The target was a carrier domain-containing protein from Bacillota.

Target sequence: MNIKKYEVYKMMANILNVEINQISKINYDDDFANYGMTSILAIKLVVMLEEKYNFEFHDSDLLFDKFNTFNKLFALLESY

Starting antibody Fv, numbered sequentially along each chain (H: heavy, L: light, target residues unprefixed): VH: QVQLQQSGPGLVKPSGTLSLTCAVSGASIYWSFLWSWVRQSPGRGLEWIGGIIDSDNTNYSPSLKSRVTMSVDQPKNQFSLHLTSVTAADTAVYYCARLGKSLSYWGQGTLVTVSS VL: DIQLTQSPSSLSVSVGDRVTITCRASQAISNVIAWYQQKPGKAPKLLLYAVSRLQSGVPSRFSGSGSGTDFTLTISSLQPEDFATYYCQHISGAVFFGGGTKVEIK

Structure prediction before any mutation:
């Protein structure tokens, strides 16, 4: 799928209730948990991504550790 | 297919600890997003209690977090709920459920009555 | 905390009727809304998630819509197996449920 990073930053900013420029500065290997992401909030990200890009994650990919950094998240999305 | 089977006592004394276990078959606990507990009573309806990924990753309902603990037993592929200091207000049907995108797999339910 | 108010709390309907159930949030929320069906003595069953996405195996007579504070579940032509209680659910740091809507046969 064609992922626009800015759209993902907007989703993260909404979920974490922060400004988007705080999200765009996150190191791509830094754990989202360091910025307030929780496993329950990660469900919101999953649903927003599936809606935006019209796909469904496999159940085996619904582990926060598989997408808890931007590098992991974008690699996972590219596999769809 | 994923199946959730609950076990635990249906009667608990006031001030005691409610303890329930959910056995998972058809998937490893390690492979799922959030293994959750939900309860239902006539007075409060459906109420999410919390969920667990592993021993270091728990999410508890703010209203219950002071009395709730959860644990995972990976060798047995089970997860458990402990609710302390129970009162009659904790009488409910308790469900385990898997929270992925939503609560799509549920246990059979266990009625737990808090009574002397 | 976000409160979800369902209306009506109950309704009496006939097979073939169009049924609409509403879920109102106390403040604007994201589209992370799910709907569940529950029959007596059974666990809830997922019908819809992300407002309008049908869970696998759920009949197409079930549909969902809404945004902001107002969300709806619609059953286009009620079937005998659809008499049940329906719950909405939102995720916002925790999981929140509506109070339920009991759909009864008239």

All structures and binding effects here are computed estimates that only experiments could confirm.

The first design carried L:G93Y/L:V95L in CDR-L3, where the glycine grazed I40 and L41 and the valine grazed I40. After these mutations, the binder showed a predicted gain in affinity over the start. L:Y93 remained peripheral, while L:L95 packed against I40. The longer aliphatic side chain probably reached this helical residue better, although neither mutation was tested alone. This design became the parent sequence, the best so far and the basis for further mutations.

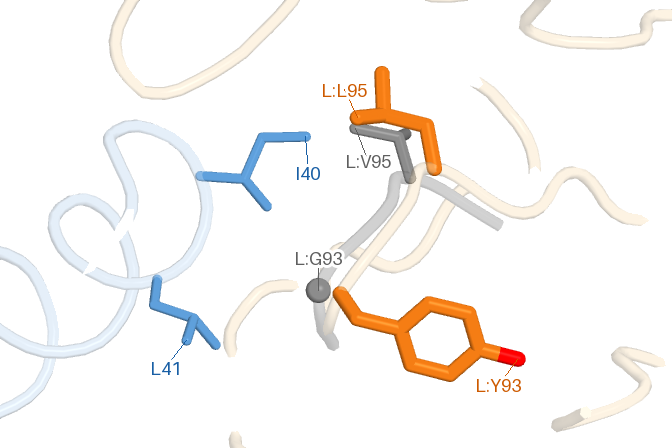
L:G93Y/L:V95L beside I40 and L41, with old side chains in gray, new ones in orange and target residues in blue. Throughout, dashed lines are the polar contacts of just the one model drawn; a bond that most other predictions lack is treated as absent in the text.

Next came L:I91E/L:Y93F. In CDR-L3, L:I91 rested against I43, and L:Y93 only brushed I40. In this model, the pair appeared to leave the binder far worse at binding the target. No reliable bound structure emerged. Placing a carboxylate against a hydrophobic side chain was a plausible cause, though the tyrosine's hydroxyl was removed too.

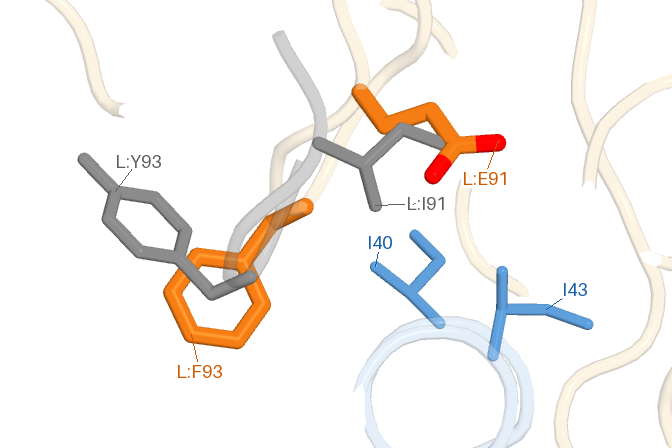
L:I91E/L:Y93F near I40 and I43.

L:Y49S/L:Y93W replaced a framework tyrosine that hydrogen-bonded to E56 and the CDR-L3 tyrosine at the edge of I40. With these mutations, the modelled complex stayed about as stable as before. The serine made no lasting contact, the tryptophan skimmed I40 and L41, and L:V32 lost its packing on K44. The hydrogen bond seemed dispensable, unless the tryptophan compensated. The parent sequence was kept.

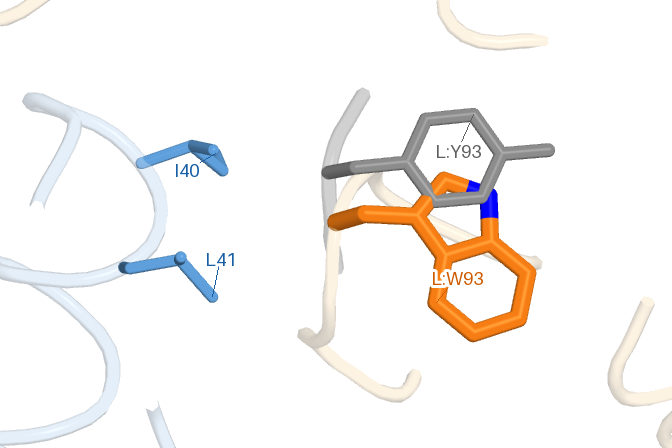
L:Y93W near I40 and L41.

H:K101R changed a CDR-H3 lysine that lay against V46, E50 and L62 and formed salt bridges with E50 and E56. Computed binding was essentially unaltered. The arginine bridged to E50 and D59 and hydrogen-bonded to the F57 backbone, while L:R53 gained a hydrogen bond to N54. New polar contacts may simply have offset the lost packing, and the mutation was not retained.

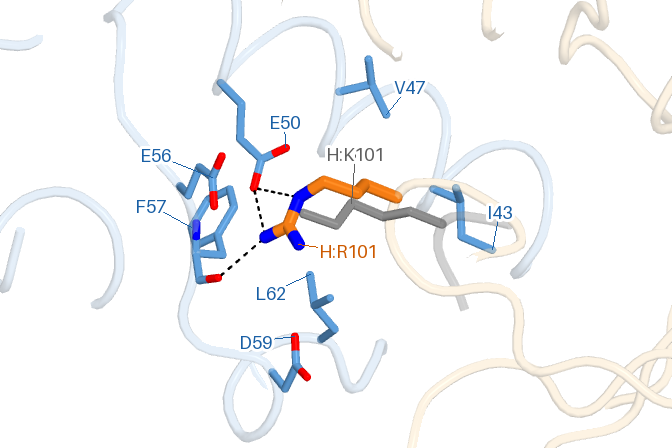
H:K101R among target residues including E50, E56, F57 and D59.

H:Y30F/L:I91T/L:A94Y altered a CDR-H1 tyrosine with no persistent contact, the isoleucine on I43, and a CDR-L3 alanine that grazed I40. Compared with the parent sequence, this design produced much looser predicted binding. It could not be placed on the target with confidence. The smaller, more polar threonine may have covered I43 poorly, or the new tyrosine may have crowded I40.

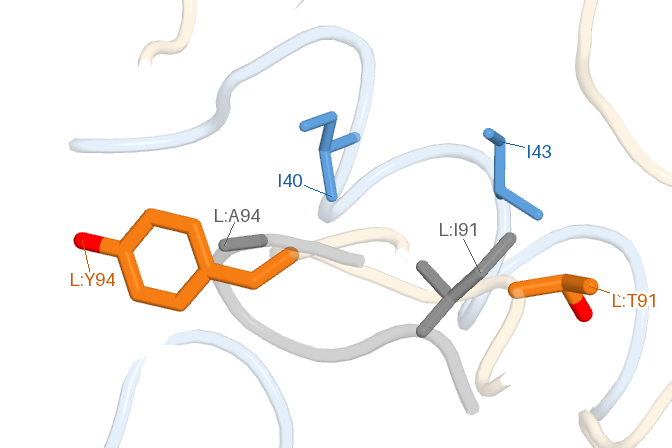
L:I91T/L:A94Y near I40 and I43, with the variant laid onto the earlier design's pose.

L:S30D changed a CDR-L1 serine that made only glancing contact with K44. After this mutation, the binder showed a gain in predicted affinity. The aspartate formed a salt bridge with K44 and packed against M48, one helical turn along. Pairing the lysine with an opposite charge was the likely benefit, and here the gain belonged to a single mutation. It joined the parent sequence.

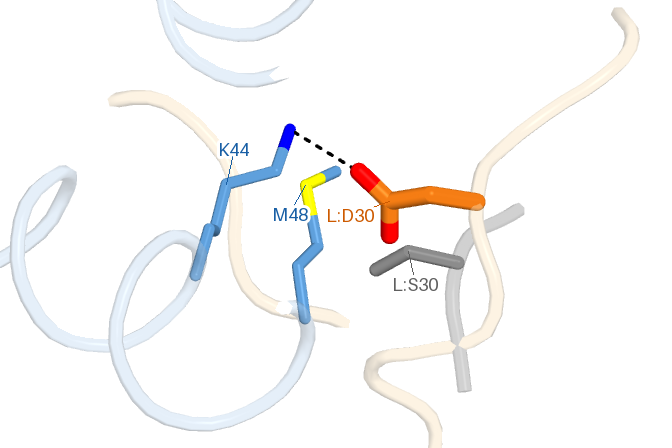
L:S30D beside K44 and M48.

H:L99S/L:R53M removed a CDR-H3 leucine that packed on I43 and a CDR-L2 arginine that formed a salt bridge with E50. In the model, this left the binder much worse at binding. The serine hardly reached I43, and the methionine lay against E51. Although H:F33 gained contacts, H:L34, H:K101 and L:I91 all lost some packing. Uncovering I43 and removing a positive charge beside glutamates could each have contributed.

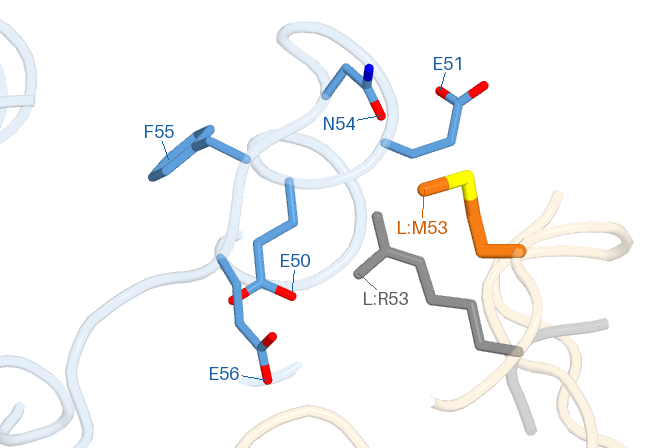
L:R53M near E50, E51 and N54.

H:K101R was then tried in the parent sequence containing L:D30, where the lysine packed on V46 and E50 and paired with the latter's charge. The complex was predicted to hold about as well as before. Arginine again reached E50, D59 and the F57 backbone. L:N31 and L:R53 gained hydrogen bonds, but the L:R53 salt bridge and the packing of L:I91 on I43 disappeared. This apparently even exchange was not adopted.

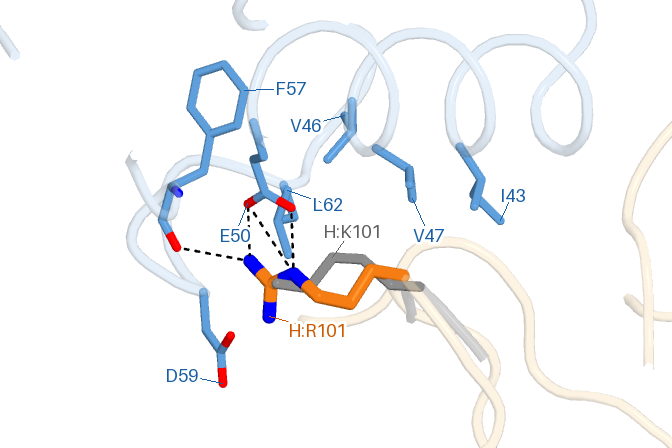
H:K101R near V46, E50, F57 and D59.

H:L34Q replaced a CDR-H1 leucine that sat against I40. The calculation gave weaker binding to the target. The glutamine still touched I40 and added a hydrogen bond to S39, so the contacts alone did not explain the loss. Shielding a polar amide from water may have cost more than the new bond returned.

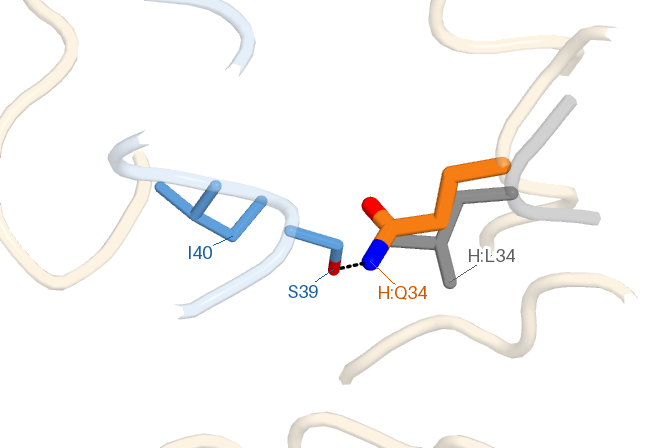
H:L34Q beside S39 and I40.

H:F33S/H:G100S/H:K101R changed a CDR-H1 phenylalanine lying against D59 and L62, a CDR-H3 glycine grazing I43, and the lysine on V46 and E50. Relative to the parent sequence, the combination produced tighter predicted binding. H:S33 made no stable contact and H:S100 stayed marginal, while H:R101 engaged V47, E50, D59 and the F57 backbone. Elsewhere, H:L34 gained packing on I43 as L:I91 lost it. Since arginine alone had been neutral, the serines probably mattered, perhaps by making room near D59 or adjusting the loop. All three mutations were carried forward.

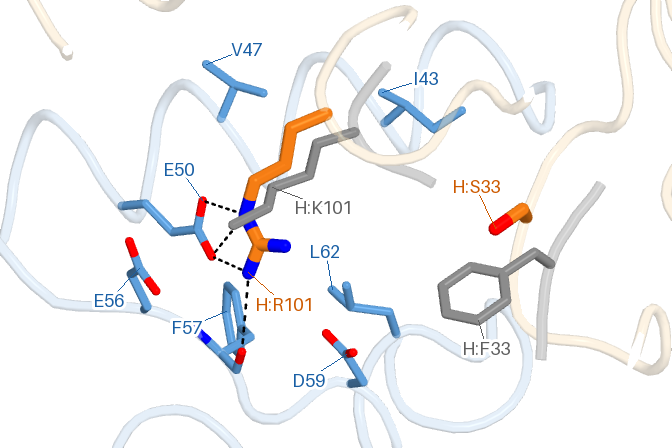
H:K101R and H:F33S near V47, E50, F57, D59 and L62.

H:L34F/H:L99Y put aromatic rings in place of two leucines, the first touching I40 and I43 and the second I43. After these mutations, the binder showed a large predicted loss in affinity. Both rings contacted I43, but H:F34 traded I40 for S39, and L:V32 and L:R53 lost contacts with M48 and E50. The added bulk may have pushed the binder out of its close fit against the helix.

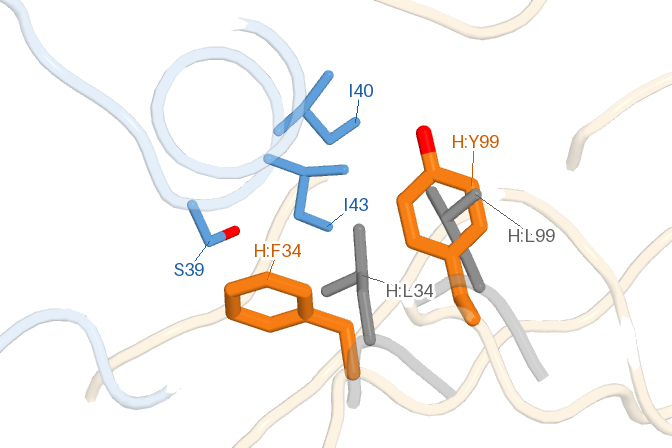
H:L34F/H:L99Y beside S39, I40 and I43.

H:R101T/L:R53G removed the arginine that engaged V47, E50, F57 and D59, along with the one bonded to the E50 backbone. In this model, the binder appeared far worse at binding the target. The threonine kept only the packing on V47, and the glycine had no lasting contact. H:R98 picked up a salt bridge with D59, but this probably could not replace two long, positive side chains facing an acidic surface.

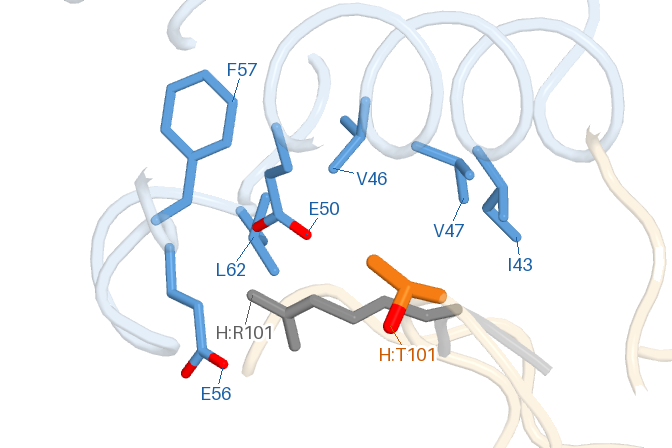
H:R101T near V47, E50, E56 and F57.

H:L34Q was revisited now that the leucine packed on both I40 and I43. Owing to this mutation, the modelled complex weakened. Glutamine bonded to S39 but packed on neither isoleucine, and light-chain contacts with K44 and M48 were lost. The position seemed to need nonpolar surface more than a hydrogen bond.

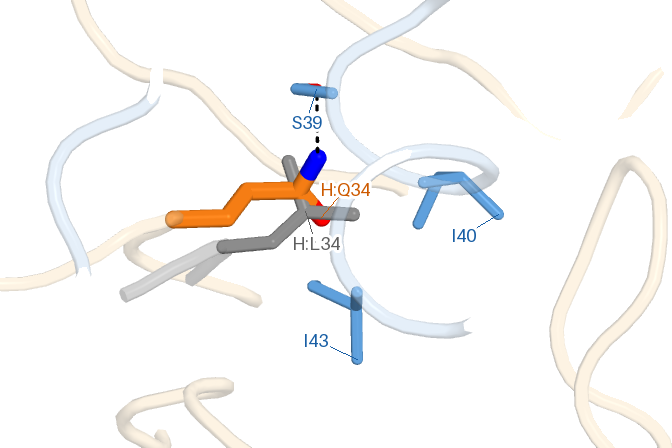
H:L34Q near S39, I40 and I43.

L:D30N/L:R53N/L:I91W changed the aspartate paired with K44, the arginine bonded to the E50 backbone, and the isoleucine that packed on I40 and bonded through its backbone to K44. Computed binding was far weaker. No dependable complex was obtained, so the cause stayed uncertain: two complementary charges were gone, and tryptophan may have been too large to sit beside I40.

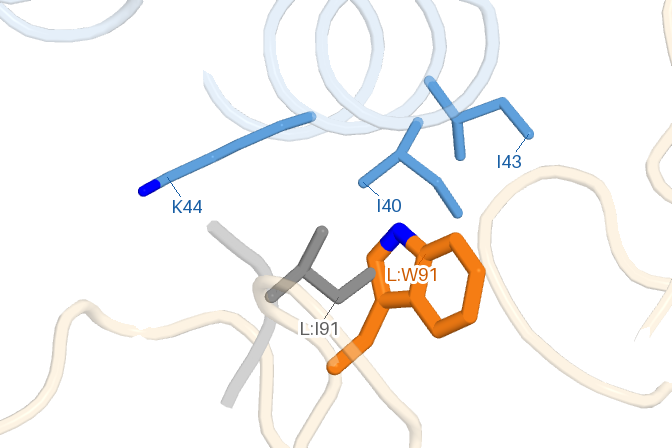
L:I91W near I40, I43 and K44.

L:R53K/L:S92D altered the same CDR-L2 arginine on the E50 backbone and a CDR-L3 serine that skimmed I40, L41 and K44. Compared with the parent sequence, the pair produced tighter modelled binding. The lysine kept the backbone bond, packed on E50 and hydrogen-bonded to N54, while the aspartate formed a salt bridge with K44. H:R101 also reached E56 and L:D30 reached N14, although H:R101 and L:V32 gave up some packing. Better charge matching was a likely reason, but the two effects could not be separated. Both entered the parent sequence.

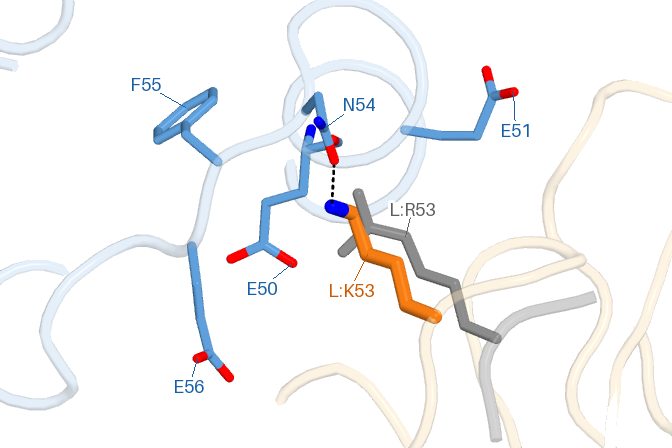
L:R53K beside E50, E51 and N54.

H:S33P replaced a CDR-H1 serine that had no consistent contact with the target. After this mutation, predicted affinity was on a par with the parent sequence. Proline likewise stayed clear of the target, and H:R98 gained a salt bridge with D59. A position contributing so little directly could apparently accept either residue, and serine was kept.

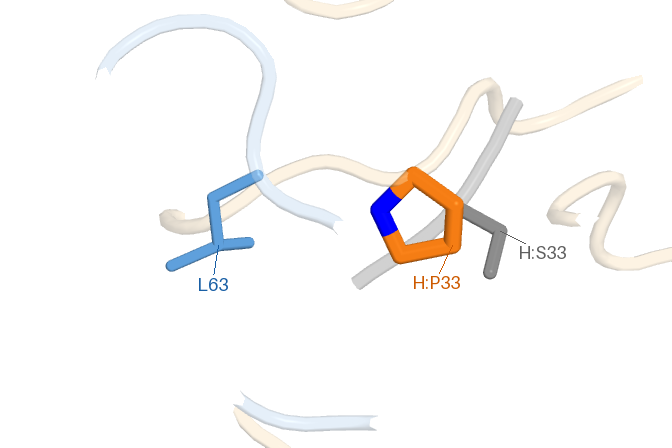
H:S33P near L63.

H:L34Q/H:N59D changed the leucine on I40 and I43 together with a CDR-H2 asparagine that packed on I40. In the model, the pair left the binder worse at binding. Both new residues hydrogen-bonded to S39, and the aspartate also bonded to the backbone of S39 and I40 while still packing on I40. H:R101 lost its salt bridge with E56. Because H:L34Q had been unfavorable alone, it may have accounted for the decline.

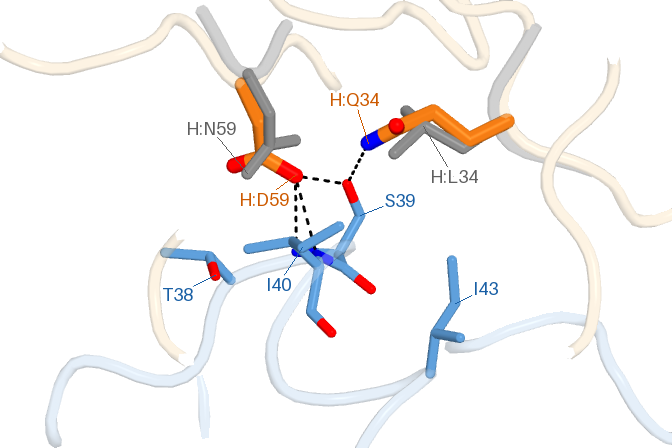
H:N59D and H:L34Q near T38, S39, I40 and I43.

H:L34Q/H:N57S/H:N59D repeated those mutations and also shortened a CDR-H2 asparagine that just reached S39. With all three, the predicted complex weakened. H:Q34 and H:D59 bonded to S39 and packed on I40, H:S57 made no lasting contact, and the H:R101 link to E56 and the L:D30 link to N14 were lost. Extra hydrogen bonds again seemed unable to make up for the missing leucine.

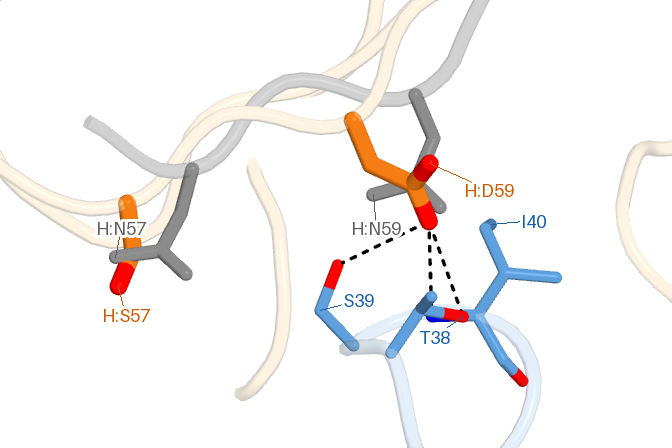
H:N59D and H:N57S near T38, S39 and I40.

The best design overall was therefore the parent sequence, carrying H:F33S/H:G100S/H:K101R and L:S30D/L:R53K/L:S92D/L:G93Y/L:V95L. It was predicted to bind far better than the start, with a confidently modelled interface.

Its sequence: VH: QVQLQQSGPGLVKPSGTLSLTCAVSGASIYWSSLWSWVRQSPGRGLEWIGGIIDSDNTNYSPSLKSRVTMSVDQPKNQFSLHLTSVTAADTAVYYCARLSRSLSYWGQGTLVTVSS VL: DIQLTQSPSSLSVSVGDRVTITCRASQAIDNVIAWYQQKPGKAPKLLLYAVSKLQSGVPSRFSGSGSGTDFTLTISSLQPEDFATYYCQHIDYALFFGGGTKVEIK

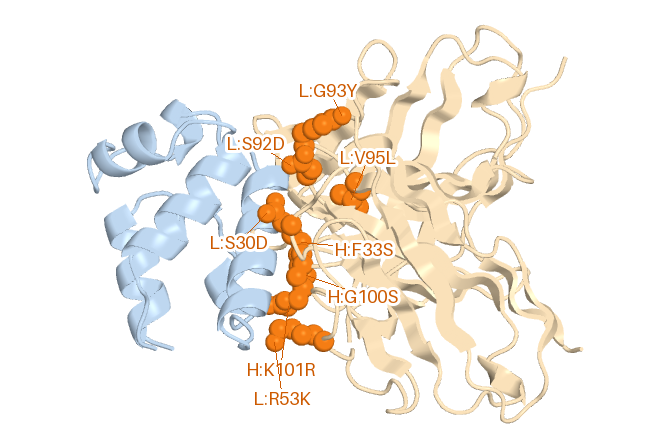
The whole final complex, with the target in pale blue, the binder in pale orange and side chains that differ from the start as orange spheres.

For this target, the predictions favored medium-sized aliphatic side chains over I40 and I43, supplied by H:L34, H:L99, L:I91 and L:L95 and supported by framework H:W48. Around that hydrophobic core they favored matching charges: aspartates at light-chain positions 30 and 92 for K44, and long, positive side chains at heavy-chain 101 and light-chain 53 for the surface spanning E50, N54, E56 and D59. Heavy-chain 33 and light-chain 93 appeared more tolerant.

The predictions argued against trading H:L34 for a hydrogen bond to S39. They also disfavored polar or bulky aromatic replacements at heavy-chain 99 and light-chain 91, an aromatic at heavy-chain 34, and removal of the positive charges facing E50, although those changes were seen only in combination with others.